# Shaping a nanobody around a tryptophan on a GNAT acetyltransferase

A tryptophan stands out from a loop of the target, a Cohnella acetyltransferase (GNAT) family protein, and the starting nanobody gathers around it. All structures and binding changes here come from a computational model, not from measurement.

Target sequence: MEHVTTDSWDEALWTEADVIYREAFPEHGRKSEAIVRRMFERGLCTLHVWRMQNEAAAMALTAFDDRSEVLIVDYIAVRRSRQGRGIGRSCVLQLRDWAVGAKPECRGIVIEVEAEETDENAKRIRFWQSAGFRLTEYVHVYIWVPETYRAMSLGFDAAIPLADDGRELFKAITRYHERAYRKTKDGGKV

Starting nanobody: QVQLQESGGGLVQAGGSLRLTCALSERISSSGVLGWFRQPPGKEREFVASLALDNDYKHYTDSVKGRFTISRDNAENTLYLQMNSLKTEDTAVYYCAASDIAAYSAGDGYVYWGQGTQVTVSS

The predicted pose of the binder on its target:
Amino acid sequence: MEHVTTDSWDEALWTEADVIYREAFPEHGRKSEAIVRRMFERGLCTLHVWRMQNEAAAMALTAFDDRSEVLIVDYIAVRRSRQGRGIGRSCVLQLRDWAVGAKPECRGIVIEVEAEETDENAKRIRFWQSAGFRLTEYVHVYIWVPETYRAMSLGFDAAIPLADDGRELFKAITRYHERAYRKTKDGGKV
Amino acid sequence: QVQLQESGGGLVQAGGSLRLTCALSERISSSGVLGWFRQPPGKEREFVASLALDNDYKHYTDSVKGRFTISRDNAENTLYLQMNSLKTEDTAVYYCAASDIAAYSAGDGYVYWGQGTQVTVSS
């Protein structure tokens, strides 16, 4: 698979990703295009597209948190017509390799998963565990939605471990969300 | 500072309807969120409904789904809660809330709160 990335708004690349983005994430569970475009204008994120036979097969939207030195994967999805072929795991492994190479200071990857105990959520957790991610215990509550979340993480170096405490991992996740939704550009103050 | 003022509360018999209104003193971010919370007698304030401004998506707590509807004026200065098929357990002080930061936790959020309006549902 060809792995293409951009740190700037690229209309054509976004158009490829958006098909998969809208297919995979319901409107209540995704950031609008206006928000995503603003994130690129502020230098907050990287768009990833994986292509097979010149067609977009998968997408991801990631953000690096420089305070904790972790990569947050906000969205990752495989085109529905290509699911069930191991593409998702290959994309996670390529994303890990990309993060190690492109971000020398990056200590690992952090994601959030829905905490409700359902068969589908358990399946998602097992998928990430098969890629080496660890599930943390802390359950995070967002005030404006009924869904709750837990963090999962993959550390790159056992000598410099990521926090085992999901509350600490959510500090990075919530910084990302705050910066993404903020009206005005953050001047980089922490 | 955004100021929020609720109105439309009162006494209503079970099965009845009320419409709550929240006037905001100024617009909030188009990436923000508006919502309704309630505090039943002797209990903690709890989530009722929210409305995300970037995509107009609505969330409801399970106990009000199908009975309550959150909505707003397109000018983003007025928030509504239409409450139908009211039950005695809906008795509470109802608060409107707003934030410029939709995806933030309550503990870290810059949430503007109204003063509250009493809703009493009699059997």

Numbering is sequential along each chain, with no antibody scheme. Mutations are always in the nanobody, and each candidate is built on and compared with the current lead, initially the starting design.

## 1. I28->E

Q: What does I28->E do in CDR1?

A: It scores level with the current lead and is dropped. Neither side chain holds a steady contact with the target. In CDR3, Y104 gains packing and A103 loses some, to no net effect.

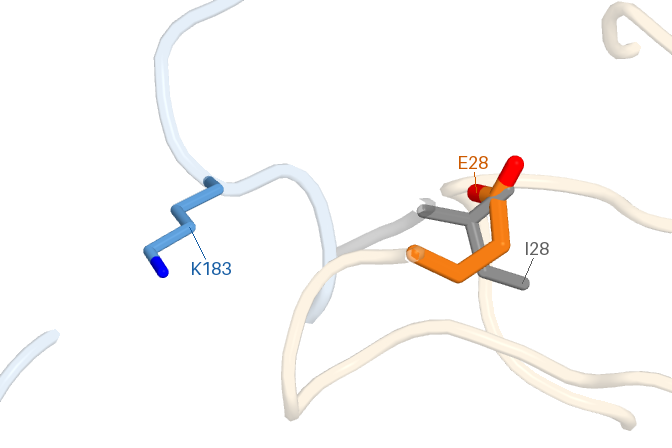
I28->E with target K183; close-ups show old side chains in gray, new ones in orange and target residues in blue. Throughout, dashed lines are the polar contacts of just the one model drawn; a bond that most other predictions lack is treated as absent in the text.

## 2. A102->V/A103->K/Y104->L

Q: How does A102->V/A103->K/Y104->L fare in CDR3?

A: It is predicted to strengthen binding greatly and becomes the current lead. V102 rests against target Y181, which alanine only grazed. K103 keeps alanine's contacts with target H177 and Y181 and adds Y142. Where tyrosine brushed target Y142 and W144, L104 lies against I143 and pairs with it backbone to backbone.

New hydrogen bonds also join nanobody I101, S105 and A106 to target W144, H140 and V141, respectively. CDR3 seems to settle along the target loop, though no single mutation can take the credit.

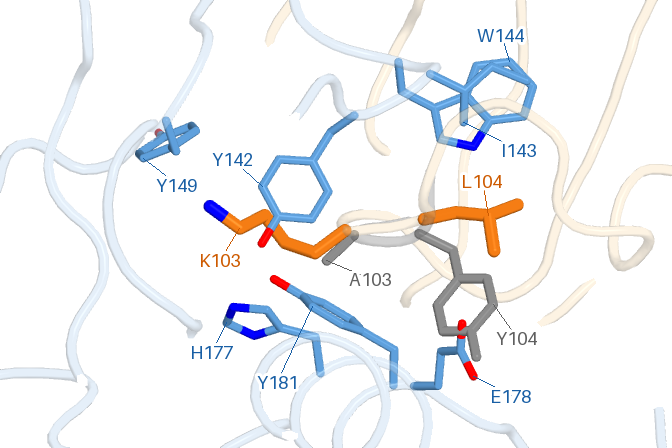
Y104->L and A103->K with target Y142, I143, H177 and Y181.

## 3. I101->E

Q: What follows from I101->E in CDR3?

A: It is expected to hurt and is discarded. Isoleucine nestles against target E178, Y181 and R182. Glutamate keeps the backbone hydrogen bond to W144 and forms a salt bridge with R182, but also approaches the negative E178. Repulsion and lost hydrophobic surface may outweigh the bridge.

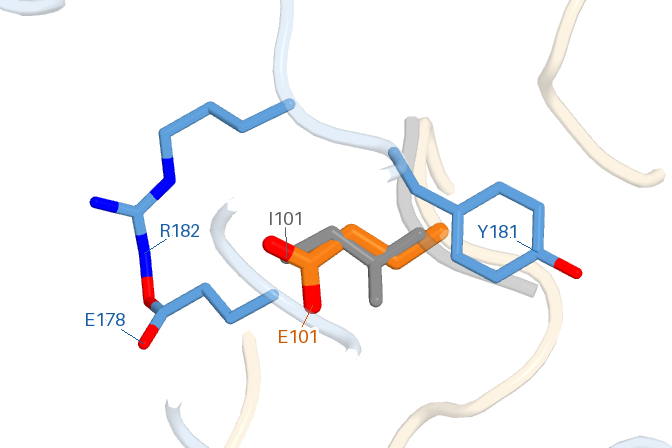
I101->E with target E178, Y181 and R182.

## 4. S31->D

Q: How does S31->D compare in CDR1?

A: Predicted binding is essentially unchanged, so serine stays. Both residues touch target I35, and the hydrogen bond to R38 becomes a salt bridge. Meanwhile nanobody F37 loses target I143 and D54 loses its bond to target S32, perhaps offsetting any gain.

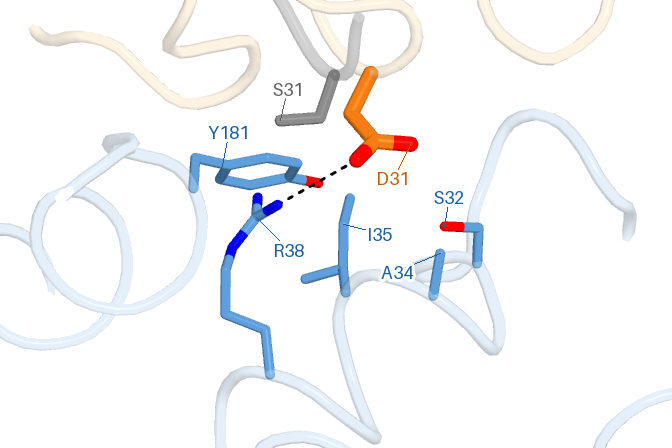
S31->D with target S32, I35 and R38.

## 5. G35->E

Q: What happens with G35->E in CDR1?

A: It scores far below the current lead and is dropped. Glycine just skims target W144, and the variant cannot be placed reliably. A long, charged side chain probably crowds the space the tryptophan occupies.

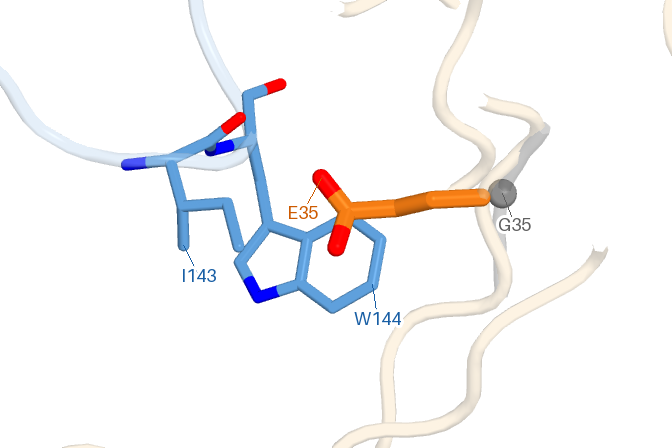
G35->E laid onto the earlier design's pose, with target I143 and W144.

## 6. Y112->S

Q: What is the effect of Y112->S at the end of CDR3?

A: It is expected neither to help nor to hurt, and is not kept. Neither residue engages the target consistently, which likely makes the aromatic ring dispensable for the interface.

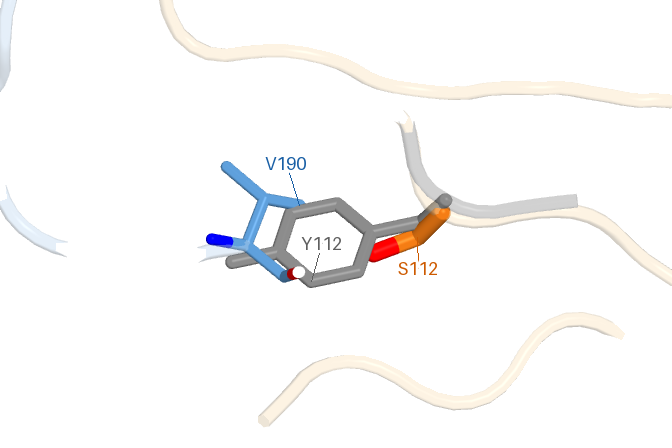
Y112->S with target V190.

## 7. S50->D

Q: How does S50->D fare in CDR2?

A: It is predicted to weaken binding sharply, and serine stays. S50 sits against target W144 and hydrogen-bonds to its backbone, whereas the variant yields no trustworthy complex. Aspartate normally cannot donate a hydrogen bond, and burying its charge is probably costly.

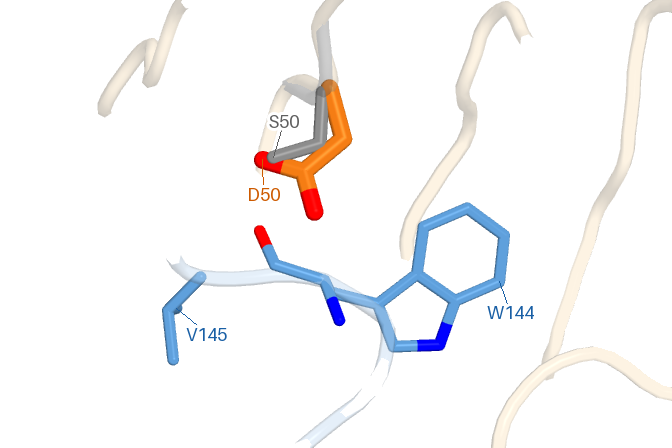
S50->D laid onto the earlier design's pose, with target W144 and V145.

## 8. D100->Y

Q: What does D100->Y do in CDR3?

A: It scores below the current lead and is set aside. Aspartate only brushes target Y181 and K183. Tyrosine leans on K183, but neighbouring I101 loses target R182, suggesting that the ring displaces useful packing.

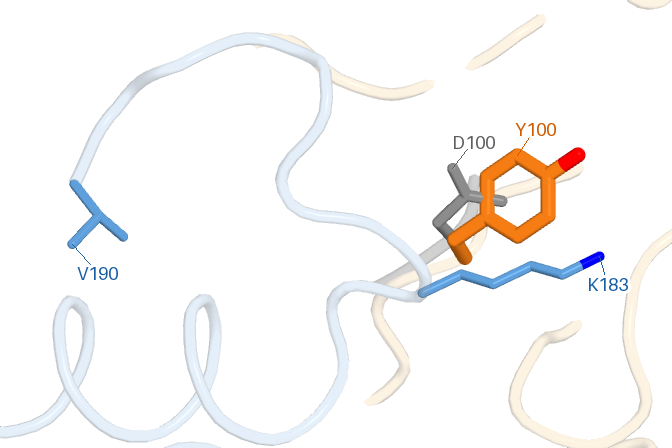
D100->Y with target K183 and V190.

## 9. S31->A/K103->D/V111->F

Q: What comes of S31->A/K103->D/V111->F, spanning CDR1 and CDR3?

A: The set is expected to hurt badly and is discarded. No dependable pose emerges. It removes the hydroxyl that bonded to target R38, reverses the charge beside Y142, H177 and Y181, and adds bulk where valine met W144. Any of these could be responsible.

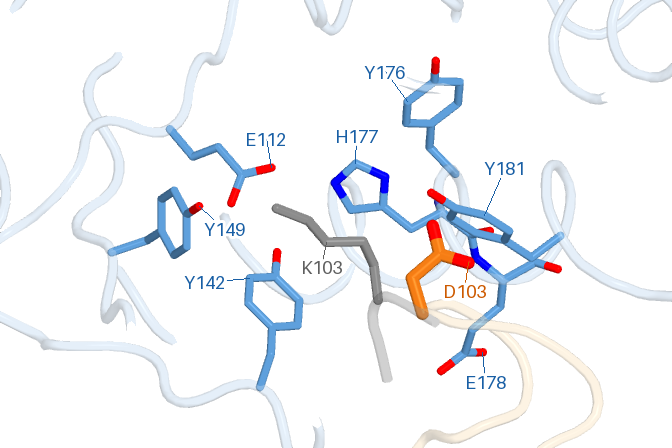
K103->D laid onto the earlier design's pose, with target Y142, H177 and Y181.

## 10. I101->R/K103->R

Q: How does I101->R/K103->R compare in CDR3?

A: It scores far below the current lead and is dropped. R103 keeps lysine's partners. R101 forms a salt bridge with target E178 but approaches the positive R182 and gives up Y181, while nanobody S29 loses target K183. As with glutamate, a charge at 101 meets a like charge, a plausible cause, though R103 may contribute.

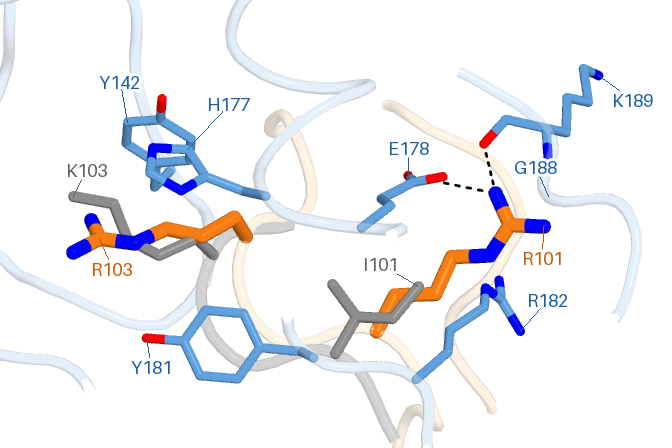
I101->R/K103->R with target H177, E178, Y181 and R182.

## 11. Y57->F

Q: What follows from Y57->F in CDR2?

A: The two designs score about alike, and tyrosine remains. Either ring lies against target H28, so the hydroxyl appears to add little. Nanobody I101 loses target R182 here without evident penalty, so that loss alone may not explain candidate 8.

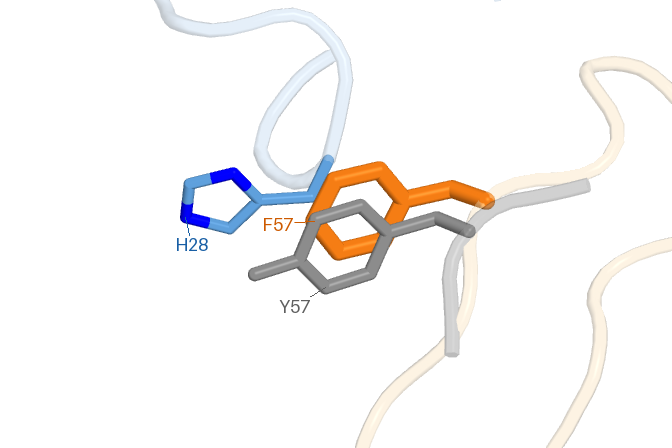
Y57->F with target H28.

## 12. I101->Y/L104->G

Q: What happens with I101->Y/L104->G in CDR3?

A: Binding is predicted to weaken greatly, so neither is kept. Y101 still touches target E178 and Y181 but loses R182 and the backbone bond to W144. G104 retains its backbone bond to target I143 without leucine's packing, and A106 unpairs from target V141. Added bulk, added flexibility or both may loosen CDR3.

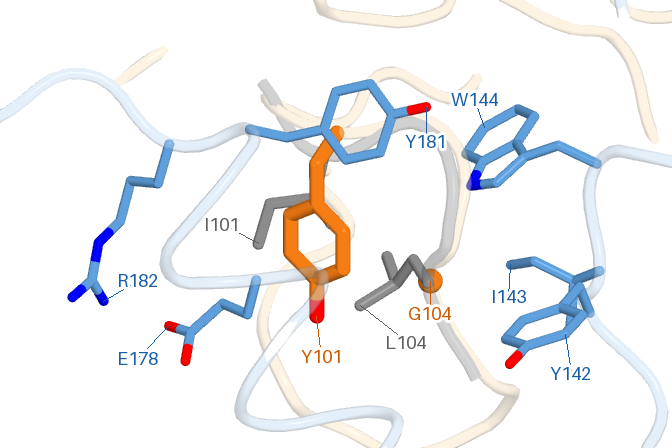
I101->Y/L104->G with target I143, W144, E178, Y181 and R182.

## 13. N55->S/I101->R/K103->Y

Q: How does N55->S/I101->R/K103->Y fare across CDR2 and CDR3?

A: It scores far below the current lead and is discarded. Its placement is too uncertain to read new contacts. The replaced residues touched target E27 (N55), E178, Y181 and R182 (I101), and Y142, H177 and Y181 (K103). R101 is again a suspect, but is never tested alone.

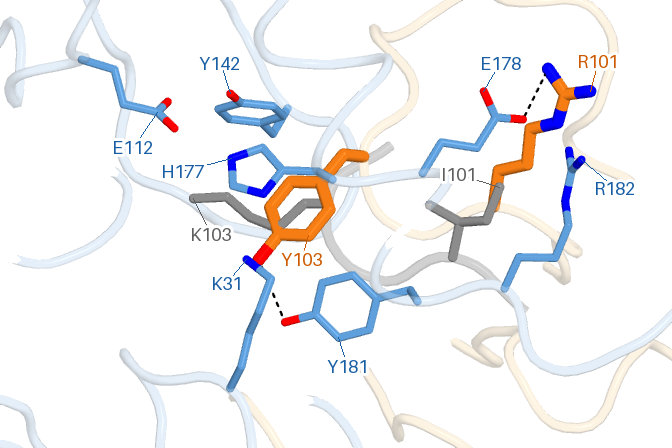
K103->Y and I101->R with target Y142, H177, E178 and R182.

## 14. S31->Q

Q: What does S31->Q do in CDR1?

A: It is expected to help, and this candidate becomes the current lead. Serine's contacts with target I35 and R38 disappear, and glutamine finds no steady partner, although nanobody D100 now rests on target K183. These contacts do not readily explain the gain.

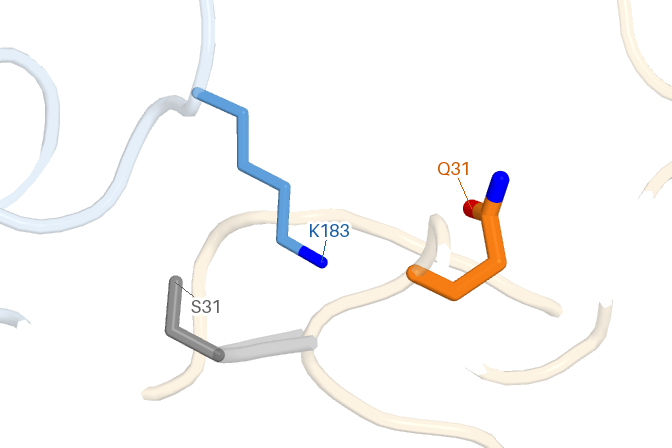
S31->Q with target K183, the old binder laid onto the new pose.

## 15. A52->F/Y110->M

Q: What comes of A52->F/Y110->M, in CDR2 and CDR3?

A: The pair scores above the current lead and replaces it. Alanine had no steady partner, while F52 reaches target V145. M110 only grazes target E178, which tyrosine lay against. The new hydrophobic contact is a plausible source of the gain, but the mutations are not tested separately.

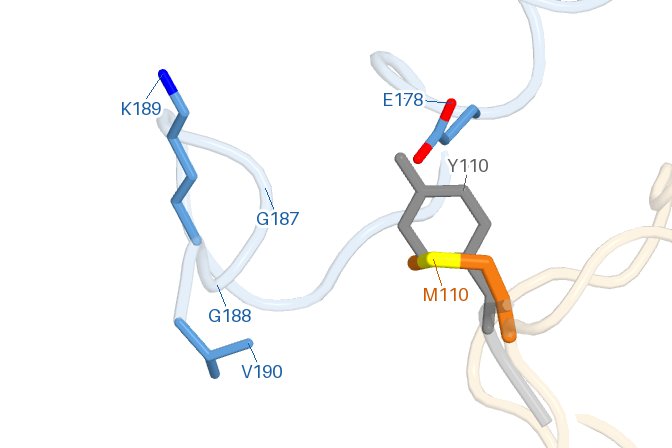
Y110->M with target E178, K189 and V190.

## 16. V33->I/L104->F/G107->P

Q: How does V33->I/L104->F/G107->P compare, across CDR1 and CDR3?

A: It is predicted to weaken binding greatly and is dropped. I33 touches target W144 as valine did, and position 107 still has no steady partner. F104 leaves target I143, backbone bond included, for E178. K103 loses target Y181, and A106 loses target V141. The larger ring or the rigid proline may pull CDR3 out of register.

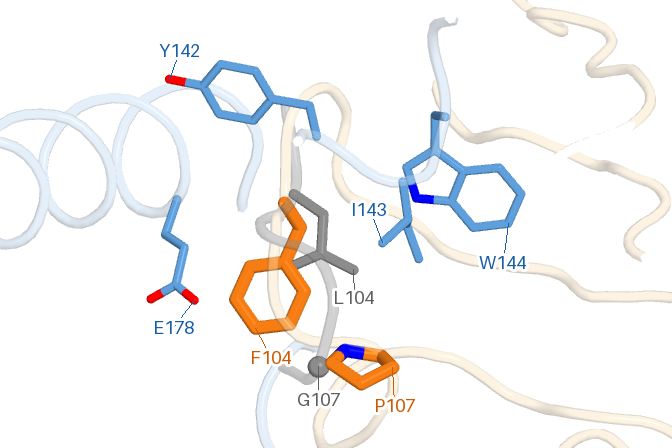
L104->F and G107->P with target Y142, I143, W144 and E178.

## What this target wants

Candidate 15 is the best overall, carrying S31->Q/A52->F/A102->V/A103->K/Y104->L/Y110->M. It scores far above the start, with a confidently predicted interface in which Q31 now hydrogen-bonds to target S32 and touches A34 and I35.

Final nanobody: QVQLQESGGGLVQAGGSLRLTCALSERISSQGVLGWFRQPPGKEREFVASLFLDNDYKHYTDSVKGRFTISRDNAENTLYLQMNSLKTEDTAVYYCAASDIVKLSAGDGMVYWGQGTQVTVSS

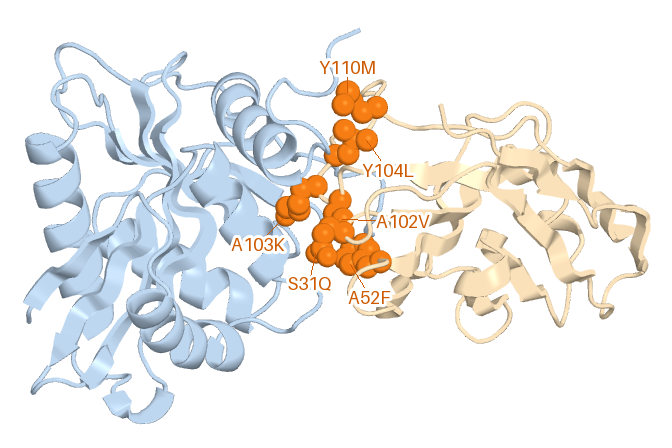
The final complex, with the target pale blue, the binder pale orange and side chains that differ from the start as orange spheres.

The predictions favor a snug, uncharged pocket for target W144, lined by nanobody V33, F37, F47, S50, A97, S99 and V111. Keep glycine at 35 and a small hydroxyl at 50, and avoid acids at both.

They also favor CDR3 running along target H140 to W144, held by hydrogen bonds from I101, L104, S105 and A106. Branched hydrophobic residues suit 101, 102 and 104, and lysine suits 103 beside target Y142, H177 and Y181, although most of this evidence comes from combined mutations. Avoid charge at 101, tyrosine at 100 and changes that unpair these backbones.

At the edges, the predictions favor glutamine at 31 and phenylalanine at 52 together with methionine at 110. Either ring tried at 57 serves against target H28, and positions 28 and 112 tolerate the changes tried.